The target was a DUF1987 domain-containing protein from a Bacteroidales bacterium.

Target sequence: MKDLRIEGTKYTPEIIFDCTNKHFSISGNSRPENADAFFKEVFNWFEINGEEVMKLDAVGLIIDLEYFNSSSSKQILNILYKLEYLNPNNTVIKWYYDDEDEEILDAGKEFEEVTSLSFEFHKKR

Starting minibinder sequence: QLTEEQQEILNELFEIYIEFARAVRQFKKRVERLERRGEHNEELRELLRELEEIVDIMQEMLKALKEDFLEENEREDRDSRRRRRRRRRRR

In silico complex, binder last:
Amino acid sequence: MKDLRIEGTKYTPEIIFDCTNKHFSISGNSRPENADAFFKEVFNWFEINGEEVMKLDAVGLIIDLEYFNSSSSKQILNILYKLEYLNPNNTVIKWYYDDEDEEILDAGKEFEEVTSLSFEFHKKR
Amino acid sequence: QLTEEQQEILNELFEIYIEFARAVRQFKKRVERLERRGEHNEELRELLRELEEIVDIMQEMLKALKEDFLEENEREDRDSRRRRRRRRRRR
């Protein structure tokens, strides 16, 4: 079993998917030049580790983004659909938002409405 | 599981949905600013309600389409497995 660890940049998020420690997070900023190329490593990880994700008794995916663009929104949706398929009953999306940033909170609510996953909304302040 | 083509279709529709929802929220803020200044307009209020209803319809259409894709895929998987089992049972 292998974790996924992508270092964040000014334009791309930090991503940590660690089944052993049950730590799943996407944080920072997401405006990659090519979102398909950047997130391909994430979906390759799901292909390799999908059975391990299915077996987890808890998946808490932390989404803590200051900004994300439309192409990243599509990739986030695809990640949520993958988790919904792999482990719908034990997955909780922990959506973080700054109190002053209504757009991030509203985006989280929009993702919640179109998925079957449980969401928790965490105010950072 | 959704196919790549199905995911692309849902992604395109989702992008339309979130941009429309954002535009409706911006319009709502504008209507609220006018009302705080005492400028009430029933036509703008009714338009806002209609736009919010459209947002709700788009949500339901996305959910229904996703469910339809998943149901279609399950049917195809069952049919494919039945064909393979019939061929393997020949002895």
């Amino acid at each position: 079993m292998k974790d996924l660890r992508i270092e964040g940049t000014k334009y791309t998020p930090e991503i940590i998917f660690d089944c052993t420690n049950k730590h799943f997070s996407i944080s920072g900023n997401s405006r990659p030049e090519n979102a398909d190329a950047f997130f391909k490593e994430v979906f390759n990880w799901f292909e390799i580790n999908g059975e391990e994700v299915m077996k987890l008794d808890a998946v808490g995916l932390i989404i803590d983004l200051e900004y994300f663009n439309s192409s990243s929104s599509k990739q986030i949706l695809n990640i949520l659909y993958k988790l919904e398929y792999l482990n719908p009953n034990n997955t909780v999306i922990k959506w973080y938002y700054d109190d002053e940033d209504e757009e991030i909170l509203d985006a989280g609510k929009e993702f919640e409405e179109v998925t079957s996953l449980s969401f928790e909304f965490h105010k950072k302040r | 599981q959704l196919t790549e083509e199905q995911q692309e279709i849902l992604n395109e529709l989702f992008e339309i949905y979130i941009e429309f929802a954002r535009a409706v929220r911006q319009f709502k803020k504008r209507v609220e600013r006018l009302e705080r200044r005492g400028e009430h307009n029933e036509e703008l209020r009714e338009l806002l309600r209609e736009l919010e209803e459209i947002v709700d319809i788009m949500q339901e259409m996305l959910k229904a389409l996703k469910e339809d894709f998943l149901e279609e895929n399950e049917r195809e998987d069952r049919d494919s497995r039945r064909r393979r089992r019939r061929r393997r049972r020949r002895r």

All structures and binding changes described here came from computational prediction, not from laboratory measurement.

## Mutant 1: L2I, Y17H and K66R

Consider first the binder replacements L2I, Y17H and K66R, which together were predicted to hurt binding severely. In the starting design, which served as the baseline, L2 and K66 lay against the target's Y81, K66 formed a salt bridge with target E84, and Y17 rested on target E110. The mutant could not be placed reliably on the target, so its contacts were unknown and no single replacement could be blamed.

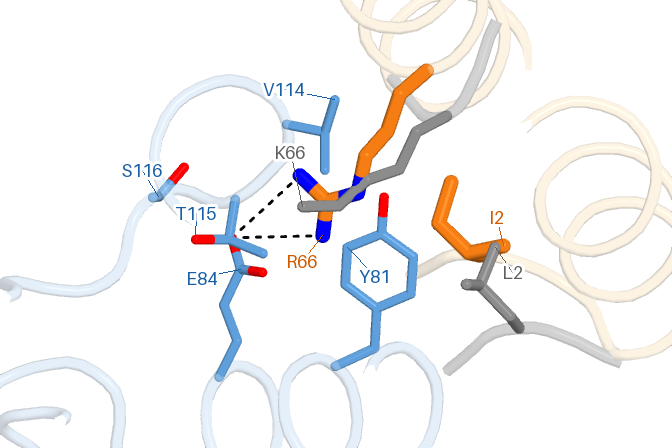
K66R and L2I are shown with target Y81, E84, V114, T115 and S116, with old side chains in gray, new ones in orange and target residues in blue. The close-ups each come from a single predicted structure, whose polar contacts are dashed; the text follows the consensus of the predictions, so the two can differ.

## Mutant 2: L2S, F14K and A21Q

Following L2S, F14K and A21Q, the complex showed greatly impaired predicted binding. Binder F14, on the first helix, had sat against the target's S73, L77, F111 and V114, a largely nonpolar patch likely to suit a charged lysine poorly. L2S also removed a hydrophobic partner for target Y81, while A21Q enlarged a residue that had only grazed target E110. No dependable complex emerged to distinguish these effects.

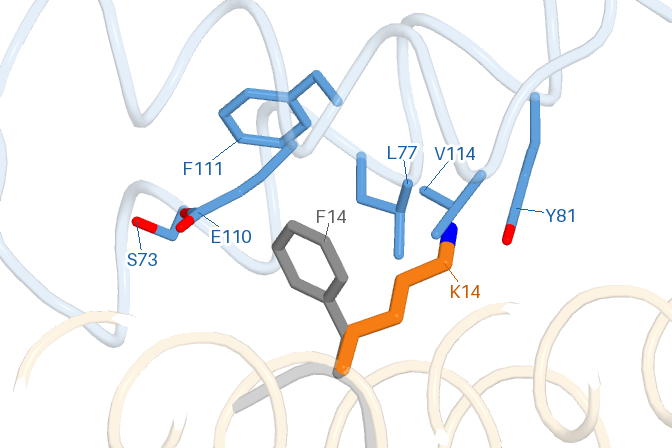
F14K is shown laid onto the earlier design's pose, among target S73, L77, Y81, E110, F111 and V114.

## Mutant 3: F14Q

Against the baseline, the F14Q mutant lost heavily on predicted affinity. This replacement alone left the binder without a credible bound position. Glutamine is uncharged, but its polar amide was probably a poor substitute for a phenyl ring against target L77, F111 and V114. The result suggested that losing F14 could also have been enough to account for the previous mutant.

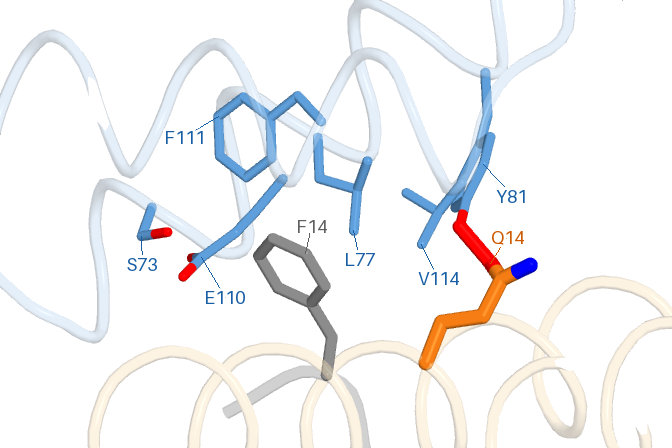
F14Q is shown with target S73, L77, Y81, E110, F111 and V114.

## Mutant 4: Q1H, Q59R and K66N

Predicted binding by the Q1H, Q59R and K66N mutant trailed far behind that of the baseline. The binder's terminal Q1 had touched target Y85, and Q59, on the second helix, had touched target E113. A short, neutral asparagine at binder position 66 could not have kept the salt bridge to target E84. That was a plausible cost, but the modelled arrangement was too uncertain to confirm it.

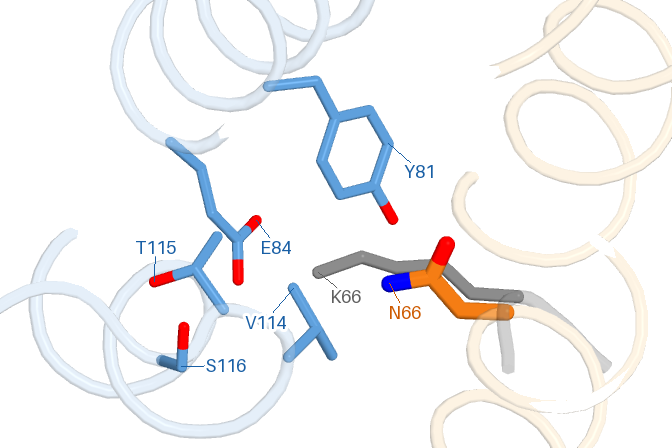
K66N is shown with target Y81, E84, V114, T115 and S116.

## Mutant 5: I18V and K63E

Next came I18V and K63E, a pair expected to weaken binding. Binder V18 still met target E110, as the isoleucine had. Binder K63 had lain against target E113, whereas the glutamate merely brushed target V114 and T115, perhaps because like charges repelled. Among other shifts, binder L62 lost touch with target V114, and binder R25 lost its salt bridge to target E103. The baseline was kept.

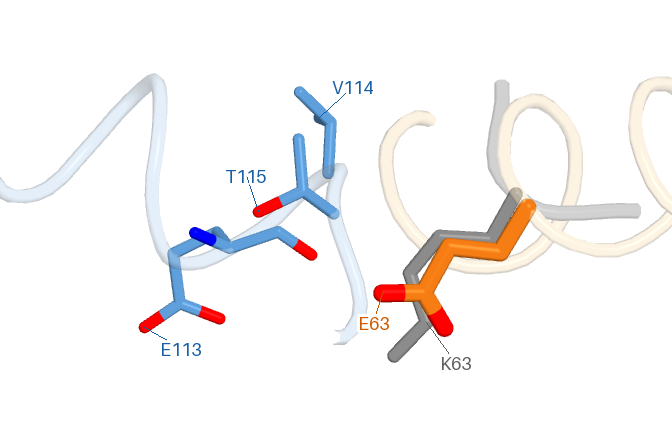
K63E is shown with target E113, V114 and T115.

## Mutant 6: N11S and E19P

Following N11S and E19P, the complex showed improved predicted binding. On the binder's first helix, S11 kept the asparagine's contact with target K74 and its hydrogen bond to target N78, and also reached target L77. P19 settled against target S70, which the glutamate had hardly met. The salt bridge to target K74 passed from binder E15 to E8, while E15 gained contact with target S71.

Smaller side chains may have let the helix sit closer, despite proline's usual cost to helices. Their contributions were not separated, and both were carried into the new baseline.

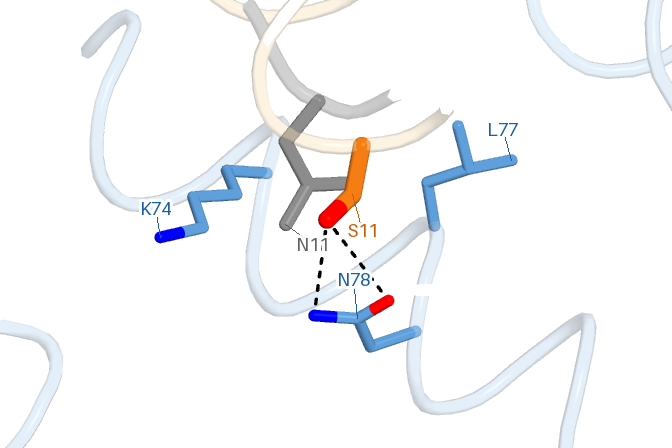
N11S is shown with target K74, L77 and N78.

## Mutant 7: K63N

Against the new baseline, the K63N mutant lost on predicted affinity. Binder K63 now had a salt bridge with target E113, and the asparagine only skimmed E113 and V114. Binder Q59 also lost contact with E113, and a new salt bridge from binder K29 to target E102 apparently did not compensate. Together with the K63E mutant, this suggested that a long, positive side chain suited the site in these designs.

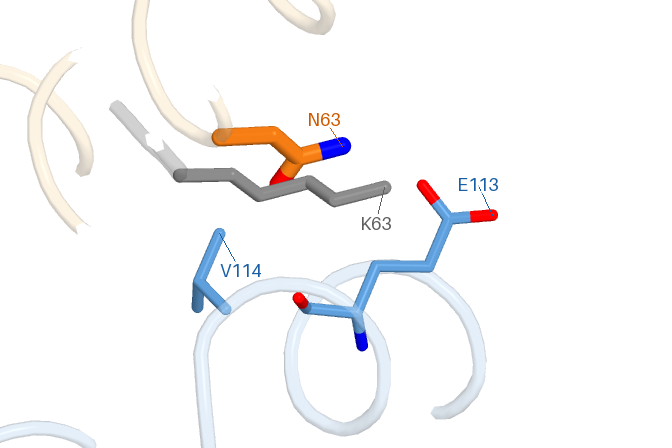
K63N is shown with target E113 and V114.

## Mutant 8: E8P, E12K and R25Y

Computed binding by the E8P, E12K and R25Y mutant fell far short of the baseline's. Binder E8 had paired with target K74, E12 had lain at the edge of that lysine's reach, and R25 had formed salt bridges with target E103, D106 and E110. The replacements removed charge pairing at both sites, put a positive charge near K74 and added another helical proline. Any of these could have mattered, and there was no trustworthy complex to examine.

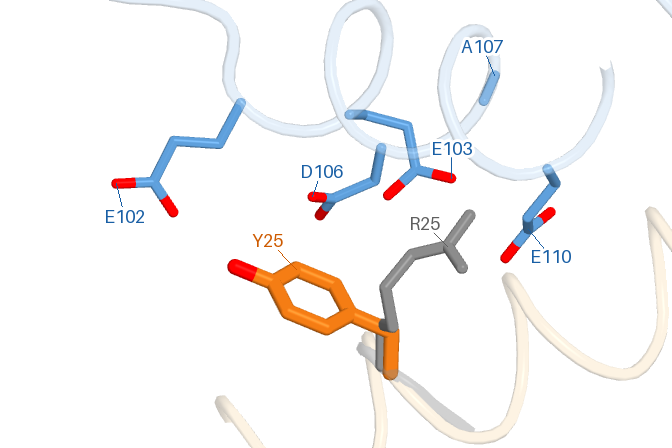
R25Y is shown laid onto the earlier design's pose, with target E102, E103, D106, A107 and E110.

## Mutant 9: S11T

Take S11T, which was predicted to hurt binding. The binder's threonine retained contact with target K74 and L77 and also lay against N78 and Y81, but the hydrogen bond to N78 disappeared. Its extra methyl group may have turned the hydroxyl away or crowded the site. Both asparagine and serine had made that bond, which seemed to be worth more than the added surface contact.

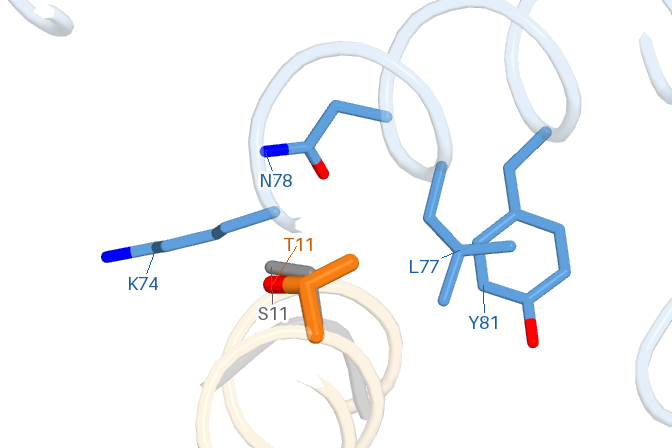
S11T is shown with target K74, L77, N78 and Y81.

## Mutant 10: S11T and L62V

Following S11T combined with L62V, the complex showed sharply impaired predicted binding. Binder T11 again lacked the hydrogen bond to target N78. On the second helix, V62 still touched target V114, binder K63 joined it there, and binder E15 lost contact with target S71.

Since S11T alone had cost less, L62V appeared to add a penalty. The contacts did not clearly explain it, though valine is shorter than leucine and less comfortable in a helix.

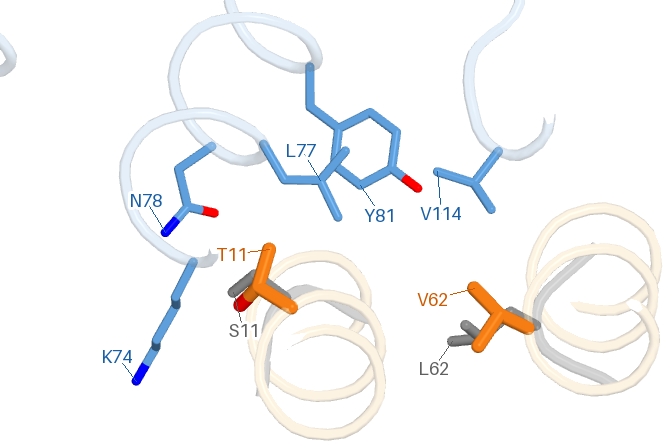
S11T and L62V are shown with target K74, L77, N78, Y81 and V114.

## Mutant 11: Y17S and K63R

Against the baseline, the Y17S and K63R mutant came out behind on modelled affinity. Binder S17 kept little of the tyrosine's contact with target E110. Binder R63 preserved the salt bridge to target E113 but not the lysine's close packing, and binder Q59 lost E113 as well. Binder R25 shifted toward target E102, giving up its salt bridge to E110. Keeping a positive charge at position 63 was therefore not enough in this combination.

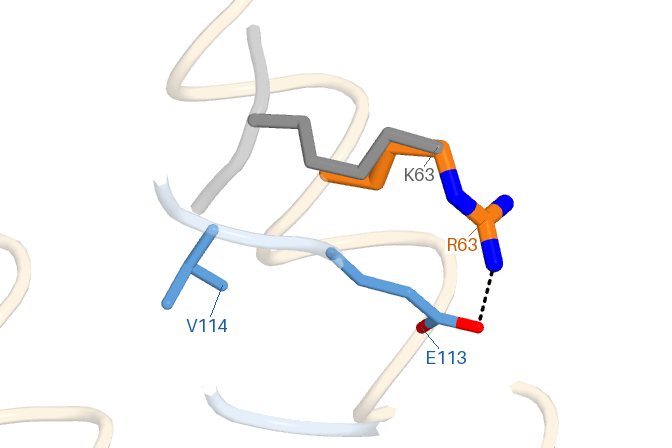
K63R is shown with target E113 and V114.

## Mutant 12: Q7I

Predicted binding by the Q7I mutant surpassed that of the baseline. Near the start of the binder's first helix, Q7 had rested on target Y81, and the isoleucine extended this contact to target N78. A nonpolar side chain probably covered the aromatic ring better than an amide had. Farther away, binder Y17 and Q59 gained hydrogen bonds to target E110, and binder K29 paired with target E102. Q7I joined the baseline.

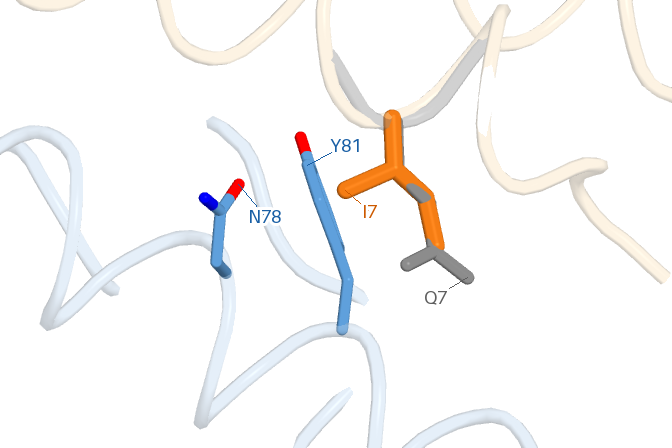
Q7I is shown with target N78 and Y81.

## Mutant 13: R22H and R25F

Now consider R22H and R25F, which were computed to weaken binding. Binder R22 had formed a salt bridge with target E103, which the histidine scarcely reached. F25 lay across target E102, E103 and D106 but could not reproduce the arginine's salt bridges to E103, D106 and E110. Binder I18 also moved from target A107 and F111 to E110. This acidic stretch seemed to prefer positive charge to ring contact, although the two replacements were not assessed separately.

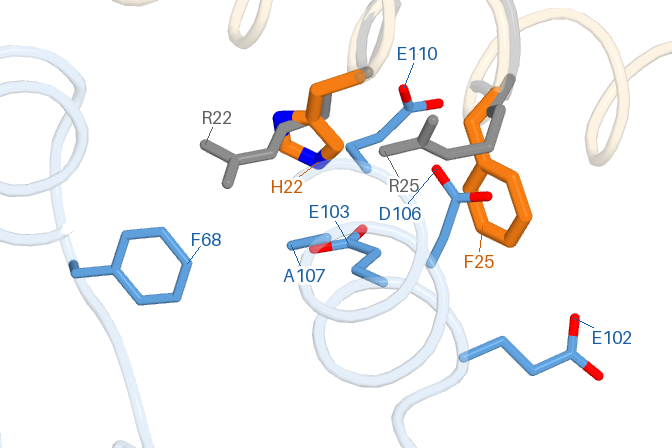
R25F and R22H are shown with target F68, E102, E103, D106, A107 and E110.

## Mutant 14: Y17V, Q59L and R89Y

Following Y17V, Q59L and R89Y, the complex showed stronger predicted binding. Binder V17 made no lasting contact with the target, and both Y17 and Q59 took their hydrogen bonds to target E110 with them when they were replaced. L59 lay against E110, whereas the glutamine had rested on E113. Binder I18 traded target A107 and F111 for S73 and E110. Position 89, in the binder's tail, had no persistent target contact before or after.

Nonpolar packing along the stem of E110 may have outweighed the lost hydrogen bonds, but no replacement could be credited alone. All three entered the baseline.

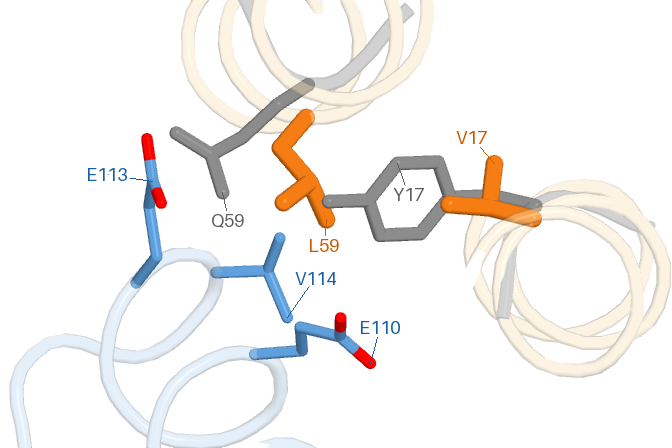
Q59L and Y17V are shown with target E110, E113 and V114.

## Mutant 15: F14Y

Against this baseline, the F14Y mutant lost by a wide margin on predicted affinity. Binder F14 had nestled among target L77, E110, F111 and V114, and adding just a hydroxyl left no convincing bound arrangement. With the lysine and glutamine results, this suggested a snug site that tolerated polar groups poorly, even on an aromatic ring.

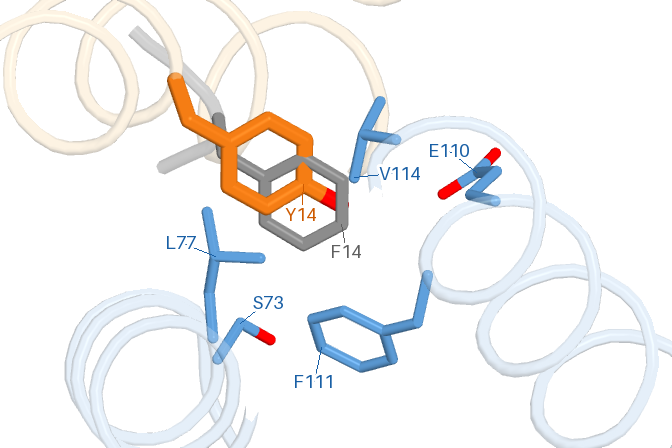
F14Y is shown with target S73, L77, E110, F111 and V114.

## Mutant 16: E4G

Expected binding by the E4G mutant resembled that of the baseline. Binder E4 had sat near the like-charged target E47, and the glycine made no consistent contact. The repulsion may have been weak, or its relief offset by glycine's poor fit in a helix. E4G was not adopted.

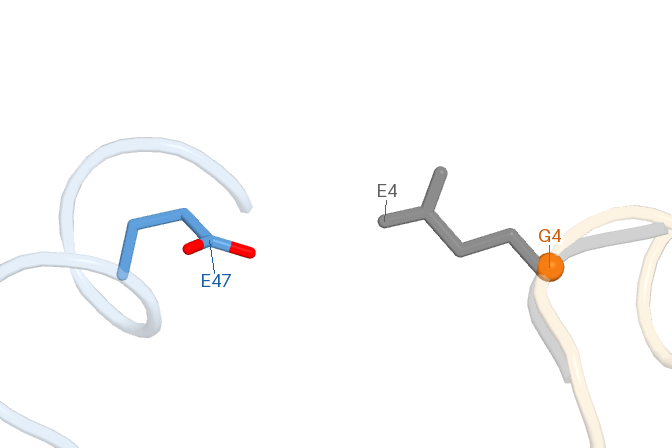
E4G is shown with target E47.

## The resulting design and the target's preferences

The best design was mutant 14, which carried Q7I, N11S, Y17V, E19P, Q59L and R89Y. Its interface was modelled with confidence, and its predicted binding was far better than that of the starting design.

Final sequence: QLTEEQIEILSELFEIVIPFARAVRQFKKRVERLERRGEHNEELRELLRELEEIVDIMLEMLKALKEDFLEENEREDRDSRRRRRRRRYRR

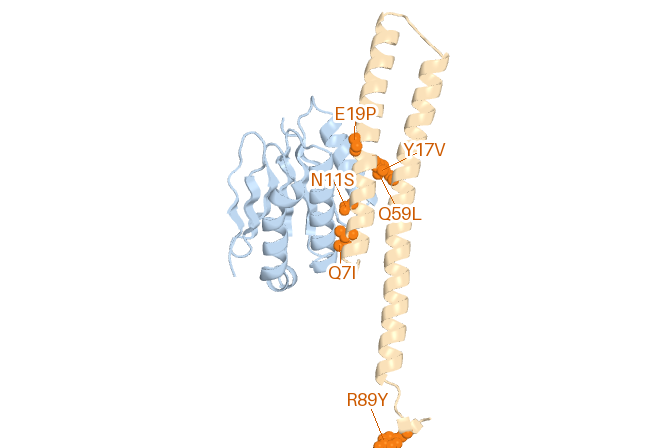
The whole final complex is shown with the target in pale blue, the binder in pale orange and side chains that differ from the start as orange spheres.

The predictions most clearly favored phenylalanine at binder position 14, against target L77, F111 and V114. Nearby, they favored isoleucine at position 7 over target Y81, and a side chain at position 11, such as serine, able to hydrogen bond with target N78. Leucine was preferred to valine at position 62, beside target V114. P19 against target S70, and L59 against target E110 with V17, were supported only as parts of combinations.

Around this nonpolar center, the models favored complementary charges, though mostly on evidence from combined replacements: binder R22 and R25 facing the target's acidic E103, D106 and E110, binder E8 facing target K74, and binder K66 facing target E84. Lysine outperformed asparagine at position 63, although its contact with target E113 did not persist in the final model.

The predictions argued against polar groups at binder position 14, including tyrosine's hydroxyl, against threonine at 11 and valine at 62, and against exchanging the arginines that faced the acidic stretch for aromatic rings.